Client: The target is a DUF2808 domain-containing protein from Synechococcales: MFVKAPWQVDLVSYNTTVGQPLPEYYFTLNLDPEAGASLAGFTFQQIRGADRQFPFLLERTRAFLGRPRREGRPVPVQARFNNDTRTMTLEFPEPIPPGSTVTVSVVPWTNPIQSDTYLFQVVAFPAGADPLGSPVGVGTLRIYENTYW

The starting minibinder is: NLPEPLRLLVEFVRLVLRVRRLPPGDPEKLSEYRREYRRLIRRYDRFKRDNPDVDPSFIHAFEHYRRKFEEAVRRH

The two are predicted to dock like this:
Amino acid sequence: MFVKAPWQVDLVSYNTTVGQPLPEYYFTLNLDPEAGASLAGFTFQQIRGADRQFPFLLERTRAFLGRPRREGRPVPVQARFNNDTRTMTLEFPEPIPPGSTVTVSVVPWTNPIQSDTYLFQVVAFPAGADPLGSPVGVGTLRIYENTYW
Amino acid sequence: NLPEPLRLLVEFVRLVLRVRRLPPGDPEKLSEYRREYRRLIRRYDRFKRDNPDVDPSFIHAFEHYRRKFEEAVRRH
């Protein structure tokens, strides 16, 4: 159980046009030095967005300490995705210690084909015998229409 | 240079978008897009046959665009 749970998630992609192939969605969490537990993983669930069917290429999932464009050491991560619930489960075999910043890059096969604001609800899980999930916040990603041909 | 599964998906996304943006009352253009669709399905079936170990998420992605194409065509 966290003593001081993560309370903010950043979501960034540098490739935000409908239908573009292999965009990278970067989810970044900061784990407070006083968190009281290591981060075992987190989930994200799509809760808004007109396209609710675009699947992820799980083999491209990767994680690292630091932030996108300022990557530190890579860390192992395992990913499972349930397209019916639109829920990604991300697990760290080596839990992330307090005081760390961690980023997971997930890769859809393509961006959604309908422009919208896409919202992903994030829940963090501490390492331990009975991990209780802690709501972190919402990651937001605007996907834009390709207006020119 | 893109691998074939990604080429198939990119072409299909473009085709879905073209059908969505097609004004009503152009049966010749719709027929052209349906022919392109059939060619994509044949390439996809051949690819699956030749690559039985392909990532299942590719199949899910392709079938997603197949459904979206069929939905777009029904509006015409």
């Amino acid at each position: 159980m966290f003593v001081k749970a993560p309370w903010q998630v950043d979501l960034v992609s540098y490739n935000t046009t409908v239908g573009q192939p292999l965009p990278e969605y970067y989810f970044t969490l900061n784990l407070d030095p006083e968190a009281g537990a290591s981060l075992a993983g987190f989930t994200f669930q799509q809760i808004r967005g007109a396209d609710r069917q675009f699947p992820f290429l799980l083999e491209r999932t990767r994680a690292f300490l630091g932030r996108p464009r300022r990557e530190g050491r890579p860390v192992p991560v395992q990913a499972r995705f349930n397209n019916d619930t639109r829920t990604m489960t991300l697990e760290f075999p080596e839990p992330i210690p307090p005081g760390s910043t961690v980023t997971v890059s997930v890769v859809p096969w393509t961006n959604p084909i309908q422009s919208d604001t896409y919202l992903f609800q994030v829940v963090a899980f501490p390492a331990g015998a009975d991990p209780l999930g802690s709501p972190v916040g919402v990651g937001t990603l605007r996907i834009y229409e390709n207006t020119y041909w | 240079n893109l691998p074939e599964p990604l080429r198939l998906l990119v072409e299909f996304v473009r085709l879905v978008l073209r059908v969505r943006r097609l004004p009503p009352g152009d049966p010749e253009k719709l027929s052209e897009y349906r022919r392109e669709y059939r060619r994509l399905i044949r390439r996809y079936d051949r690819f699956k046959r030749d690559n039985p170990d392909v990532d299942p998420s590719f199949i899910h992605a392709f079938e997603h665009y197949r459904r979206k194409f069929e939905e777009a065509v029904r509006r015409h």

Consultant: All structures and binding effects discussed here are predictions, not measurements.

Client: What do L17F and R21S do in helix 1?

Consultant: The mutant ranks level with the starting design, which stays the current lead. L17 only grazes target I113, whereas the larger F17 rests against V18, I113 and W149. S21 gives up arginine's contacts, including a salt bridge to target E145 and a hydrogen bond to the N146 backbone. Gain and loss may cancel.

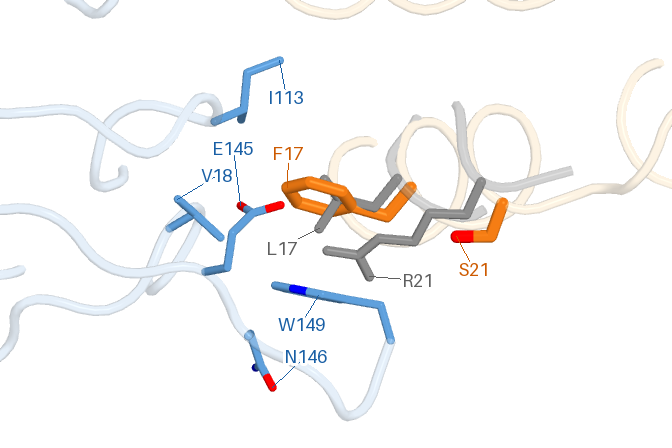
L17F and R21S near target V18, I113, E145, N146 and W149, with old side chains gray, new ones orange and target residues blue. The close-ups each come from a single predicted structure, whose polar contacts are dashed; the description keeps to bonds found in a majority of the models.

Client: What about R67Q in helix 3?

Consultant: The predicted effect is neutral, so it is not kept. R67 just brushes target Q53 and glutamine makes no lasting contact, suggesting little is at stake here.

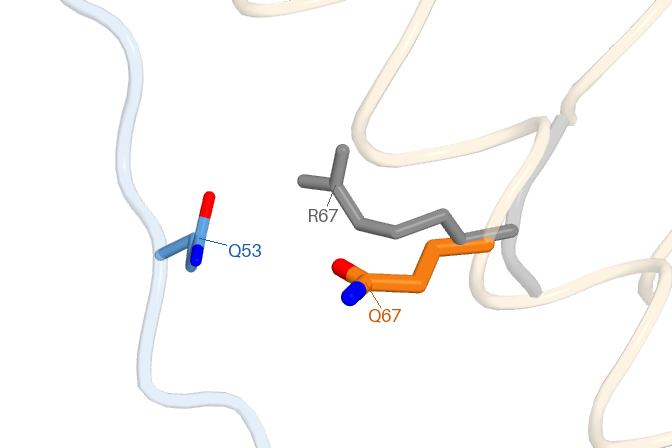
R67Q beside target Q53.

Client: And H60Q, in the same helix?

Consultant: It ranks higher and becomes the current lead. Both side chains lie against target P55, so the contacts don't explain the gain. The flexible, neutral amide may simply fit better than a ring.

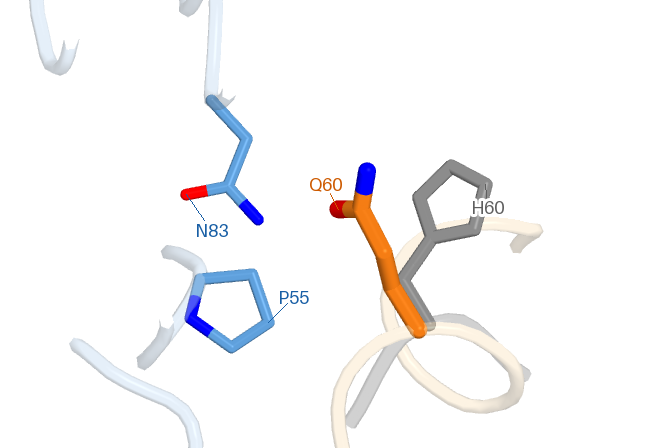
H60Q with target P55 and N83.

Client: How do P5E, R34Q and D55N fare together?

Consultant: This mutant is a better predicted binder, and all three carry forward. In the binder's loop, D55 puts a negative charge near target E59, whereas N55 hydrogen-bonds to it and settles against W109. Position 5 in helix 1 touches target W109 either way, and position 34 in helix 2 is off the interface. Relieving repulsion is plausible, but no one substitution can take the credit.

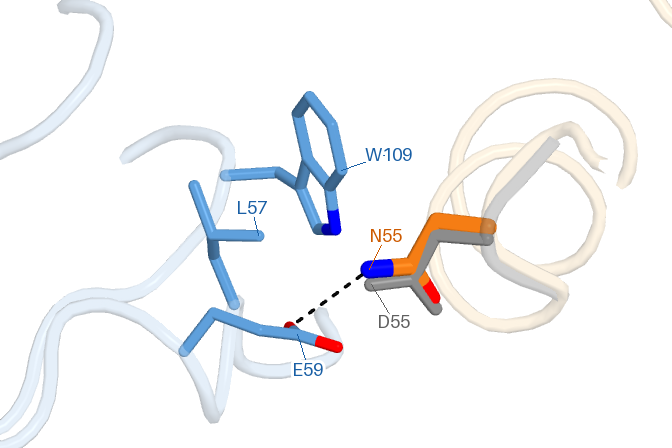
D55N with target L57, E59 and W109.

Client: What happens with L2P, R21E and H64L?

Consultant: The mutant ranks far lower. In helix 1, P2 loses leucine's contact with target W109, and E21 turns the salt bridge with E145 into a meeting of like charges. In helix 3, L64 lies against target Q53 and P55 but cannot make histidine's hydrogen bond to D51. Any of these could contribute.

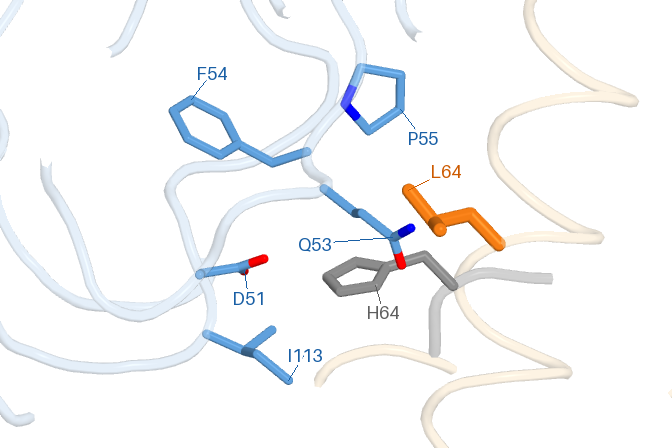
H64L among target D51, Q53 and P55.

Client: And L6I with R21K in helix 1?

Consultant: The ranking is essentially unchanged, as is the current lead. I6 keeps leucine's contacts with target L22 and W109 and adds P21. K21 retains the bond to the target's N146 backbone without the E145 salt bridge, so that bridge looks dispensable.

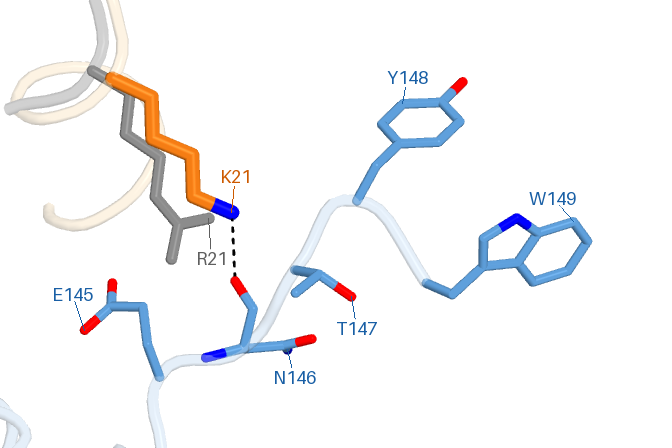
R21K near target E145, N146 and W149.

Client: What does L2F do at the start of helix 1?

Consultant: It is neither a better nor a poorer predicted binder, and is set aside. Leucine touches target W109, and the larger ring also reaches L22, L57 and R60. But binder L6 loses W109 and hydrogen bonds lapse elsewhere, perhaps offsetting that reach.

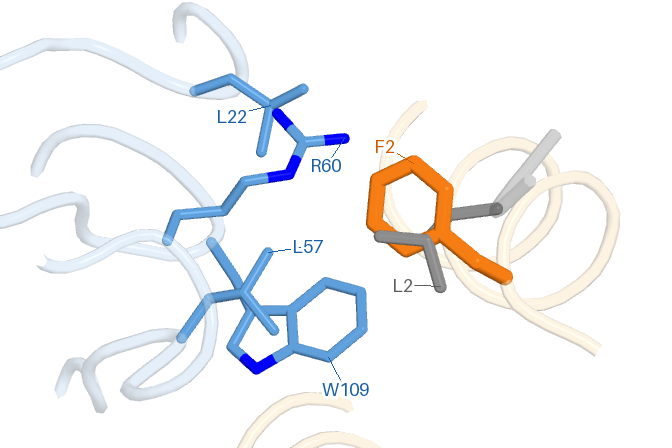
L2F with target L22, L57, R60 and W109.

Client: How about E5V, F58Y and Q60P?

Consultant: The predicted effect is strongly negative. V5 in helix 1 and Y58 in helix 3 still touch target W109, but P60 loses glutamine's contact with target P55. Proline lacks the backbone hydrogen a helix needs, making it the likeliest culprit, though it is not tested alone.

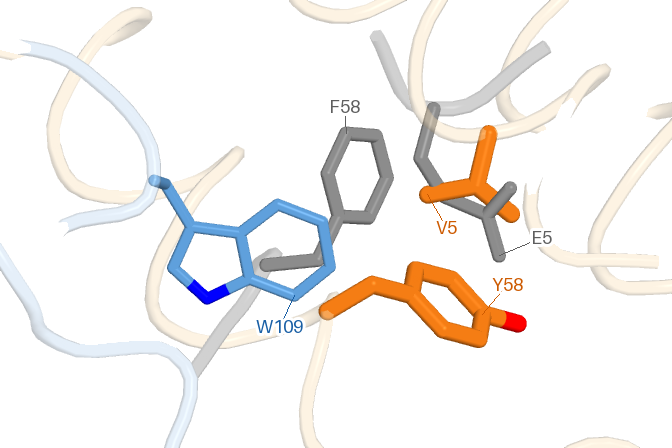
F58Y and E5V beside target W109.

Client: What of V13F and S57A?

Consultant: This is a much poorer predicted binder, and it docks differently. V13 in helix 1 nestles against target G19, I113 and W149, while F13 meets Q20, P21 and W149. In helix 3, A57 touches target P55 but lacks the hydroxyl that bonds to W109 and the F56 backbone. Crowding, lost anchoring or both may move the binder.

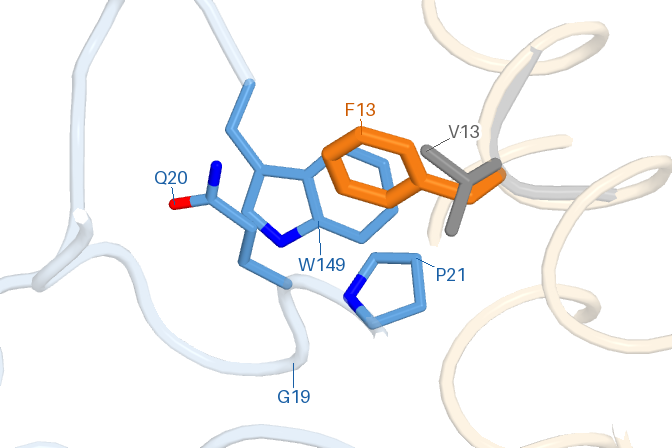
V13F with target G19, Q20, P21 and W149, the old binder overlaid on the new pose.

Client: And R14Q with A61D?

Consultant: The mutant ranks far lower, with no reliable placement on the target, so its contacts are unknown. In the current lead, R14 in helix 1 touches target W149, and A61 in helix 3 sits against P55 and W109. Forcing a charge between those rings is probably costly, though R14Q may share the blame.

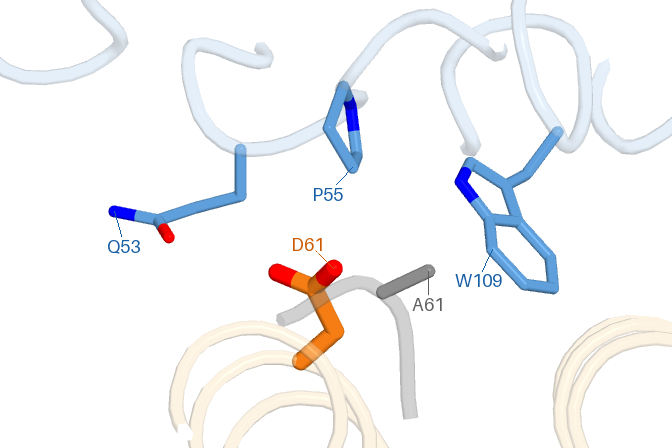
A61D near target Q53, P55 and W109.

Client: What do L9Y, R14I and S57R give?

Consultant: A poorer predicted binder, in a shifted position. In helix 1, Y9 extends leucine's contact with target W109 to P55 and T110, while I14 loses W149. R57 trades serine's hydrogen bonds for ones to target Q53 and N83, and approaches the like-charged R86. The longer side chains may not fit the original arrangement.

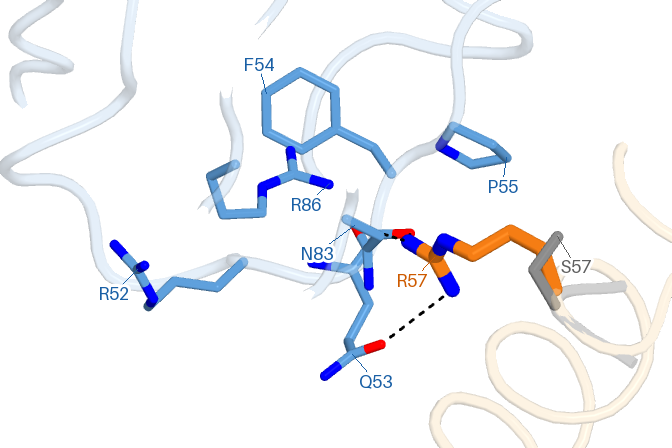
S57R with target Q53, N83 and R86, the old binder superposed on the new pose.

Client: What if N55D restores the loop's aspartate?

Consultant: It ranks about the same, and N55 stays. D55 still touches target W109 but loses the hydrogen bond to E59. That bond apparently matters little, so D55N alone is unlikely to explain the earlier gain.

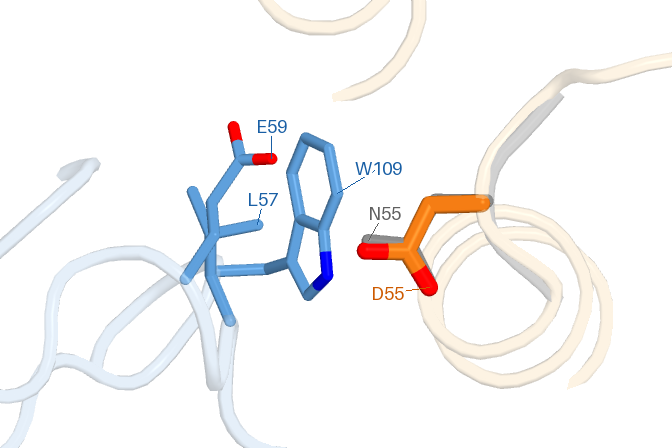
N55D with target L57, E59 and W109.

Client: How do F58M, Q60E and A61S do in helix 3?

Consultant: Their predicted effect is strongly negative, which the contacts hardly explain. M58 keeps target W109, S61 keeps P55 and W109, and E60 keeps P55 while adding a hydrogen bond to N83. Losing an aromatic ring, or bringing more polar groups against this nonpolar patch, could be responsible.

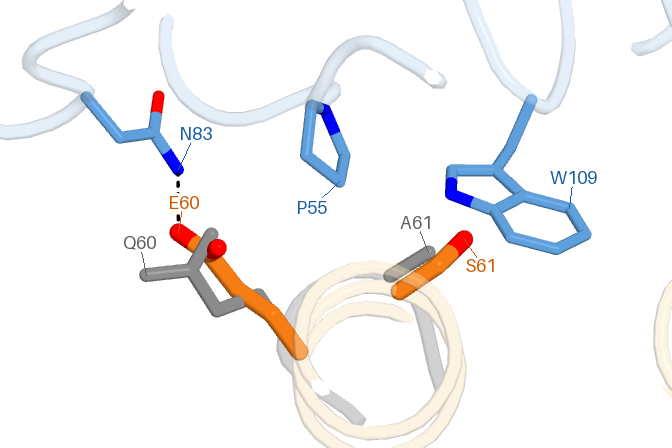
A61S and Q60E with target P55, N83 and W109.

Client: And L9V alone, in helix 1?

Consultant: It ranks lower. Valine still touches target W109, but binder V13, R14 and N55 lose contacts with target I113, W149 and W109, respectively. The shorter, branched side chain probably fills the space less well, and it is less suited to a helix.

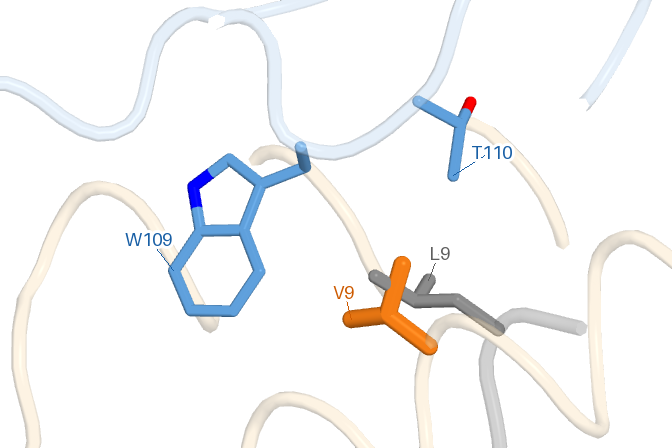
L9V beside target W109 and T110.

Client: What about Y65H and K68N in helix 3?

Consultant: The predicted effect is positive, making this the current lead. H65 keeps tyrosine's hydrogen bond to target T110 while shedding its packing against T110 and I113. N68 stays against target I113 without lysine's bond to Q114. Smaller side chains may let helix 1 settle differently, since binder V13 gains target T110 and R21 bonds to the W149 backbone. The substitutions' separate roles are unresolved.

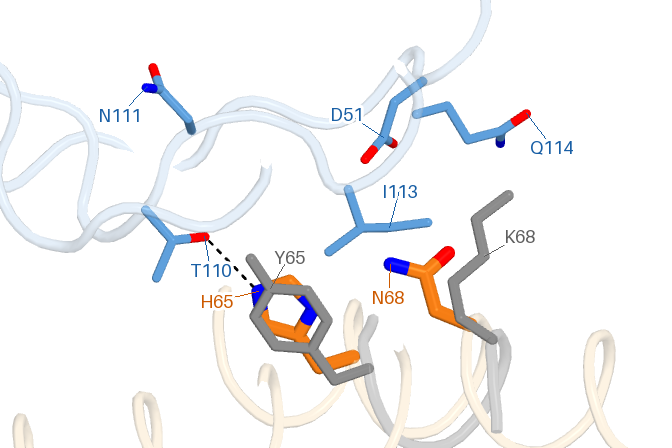
Y65H and K68N near target T110, I113 and Q114.

Client: What comes of L6F, N55Q and Q60M?

Consultant: The mutant is a poorer predicted binder. F6 keeps target L22 but exchanges W109 for P21, and Q55 keeps the E59 bond but also leaves W109. M60 adds target N83 to its P55 contact. Thinner coverage of the tryptophan may be the cost.

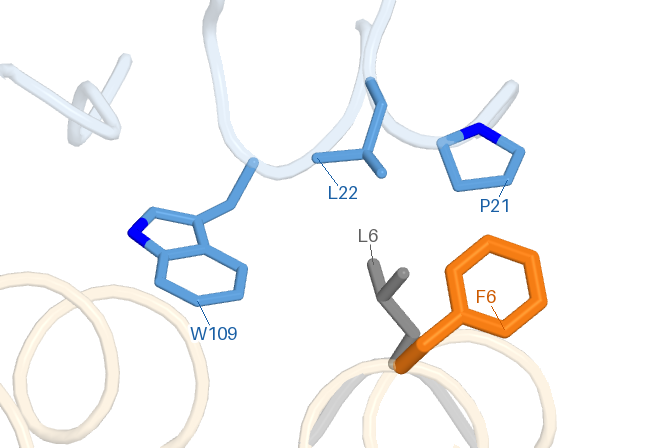
L6F with target P21, L22 and W109.

Client: And L2F with R7G in helix 1?

Consultant: The ranking holds steady, so neither is adopted. F2 again reaches beyond target W109 to L22, L57 and R60, without evident benefit. Position 7 makes no lasting target contact as arginine or glycine.

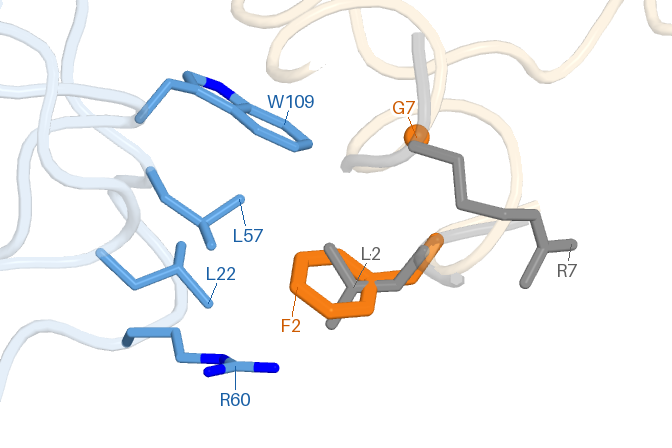
L2F and R7G, with target L22, L57, R60 and W109.

Client: How about V10M, D45E and F47Y?

Consultant: The predicted effect is neutral, and the current lead stands. In helix 1, M10 keeps valine's contact with target P21 but loses W149, apparently at little cost. Positions 45 and 47 in helix 2 are off the interface before and after.

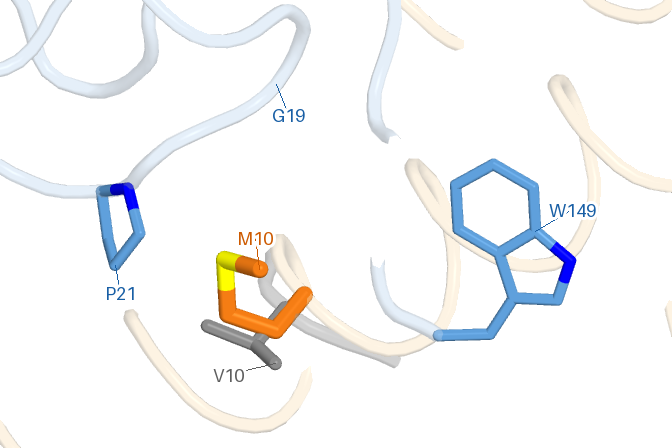
V10M with target G19, P21 and W149.

Client: Which design is best overall?

Consultant: The one carrying P5E, R34Q, D55N, H60Q, Y65H and K68N. It ranks far higher than the start, with a confidently predicted interface: NLPEELRLLVEFVRLVLRVRRLPPGDPEKLSEYQREYRRLIRRYDRFKRDNPDVNPSFIQAFEHHRRNFEEAVRRH

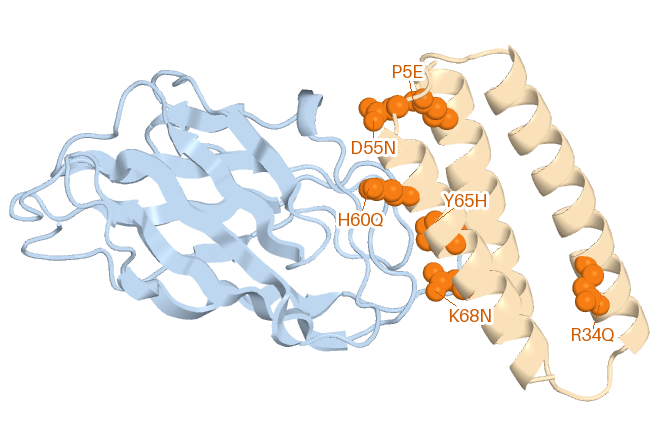
The whole final complex, with the target pale blue, the binder pale orange and side chains that differ from the start as orange spheres.

Client: What does this target want from a binder?

Consultant: The predictions favor nonpolar cover around target W109 and P55, supplied by binder L2, L6, L9, F58 and a small A61, with leucine preferred over valine at 9. Further along helix 1, V10, V13 and L17 cover the patch formed by target V18, G19, P21, I113 and W149. On helix 3, they favor compact polar side chains: S57 bonding to target F56 and W109, H64 to D51 and H65 to T110, with Q60 against P55 and N68 against I113.

Binder positions 2, 10, 55 and 67 tolerate some change, and the R21 salt bridge seems optional. Proline at 60, acid at 21 or 60, polar groups at 61, bulk at 13, aromatics at 6 or 9 and replacements for S57 look best avoided, though that evidence comes from combined substitutions. Extra contacts alone do not reliably make a better predicted binder.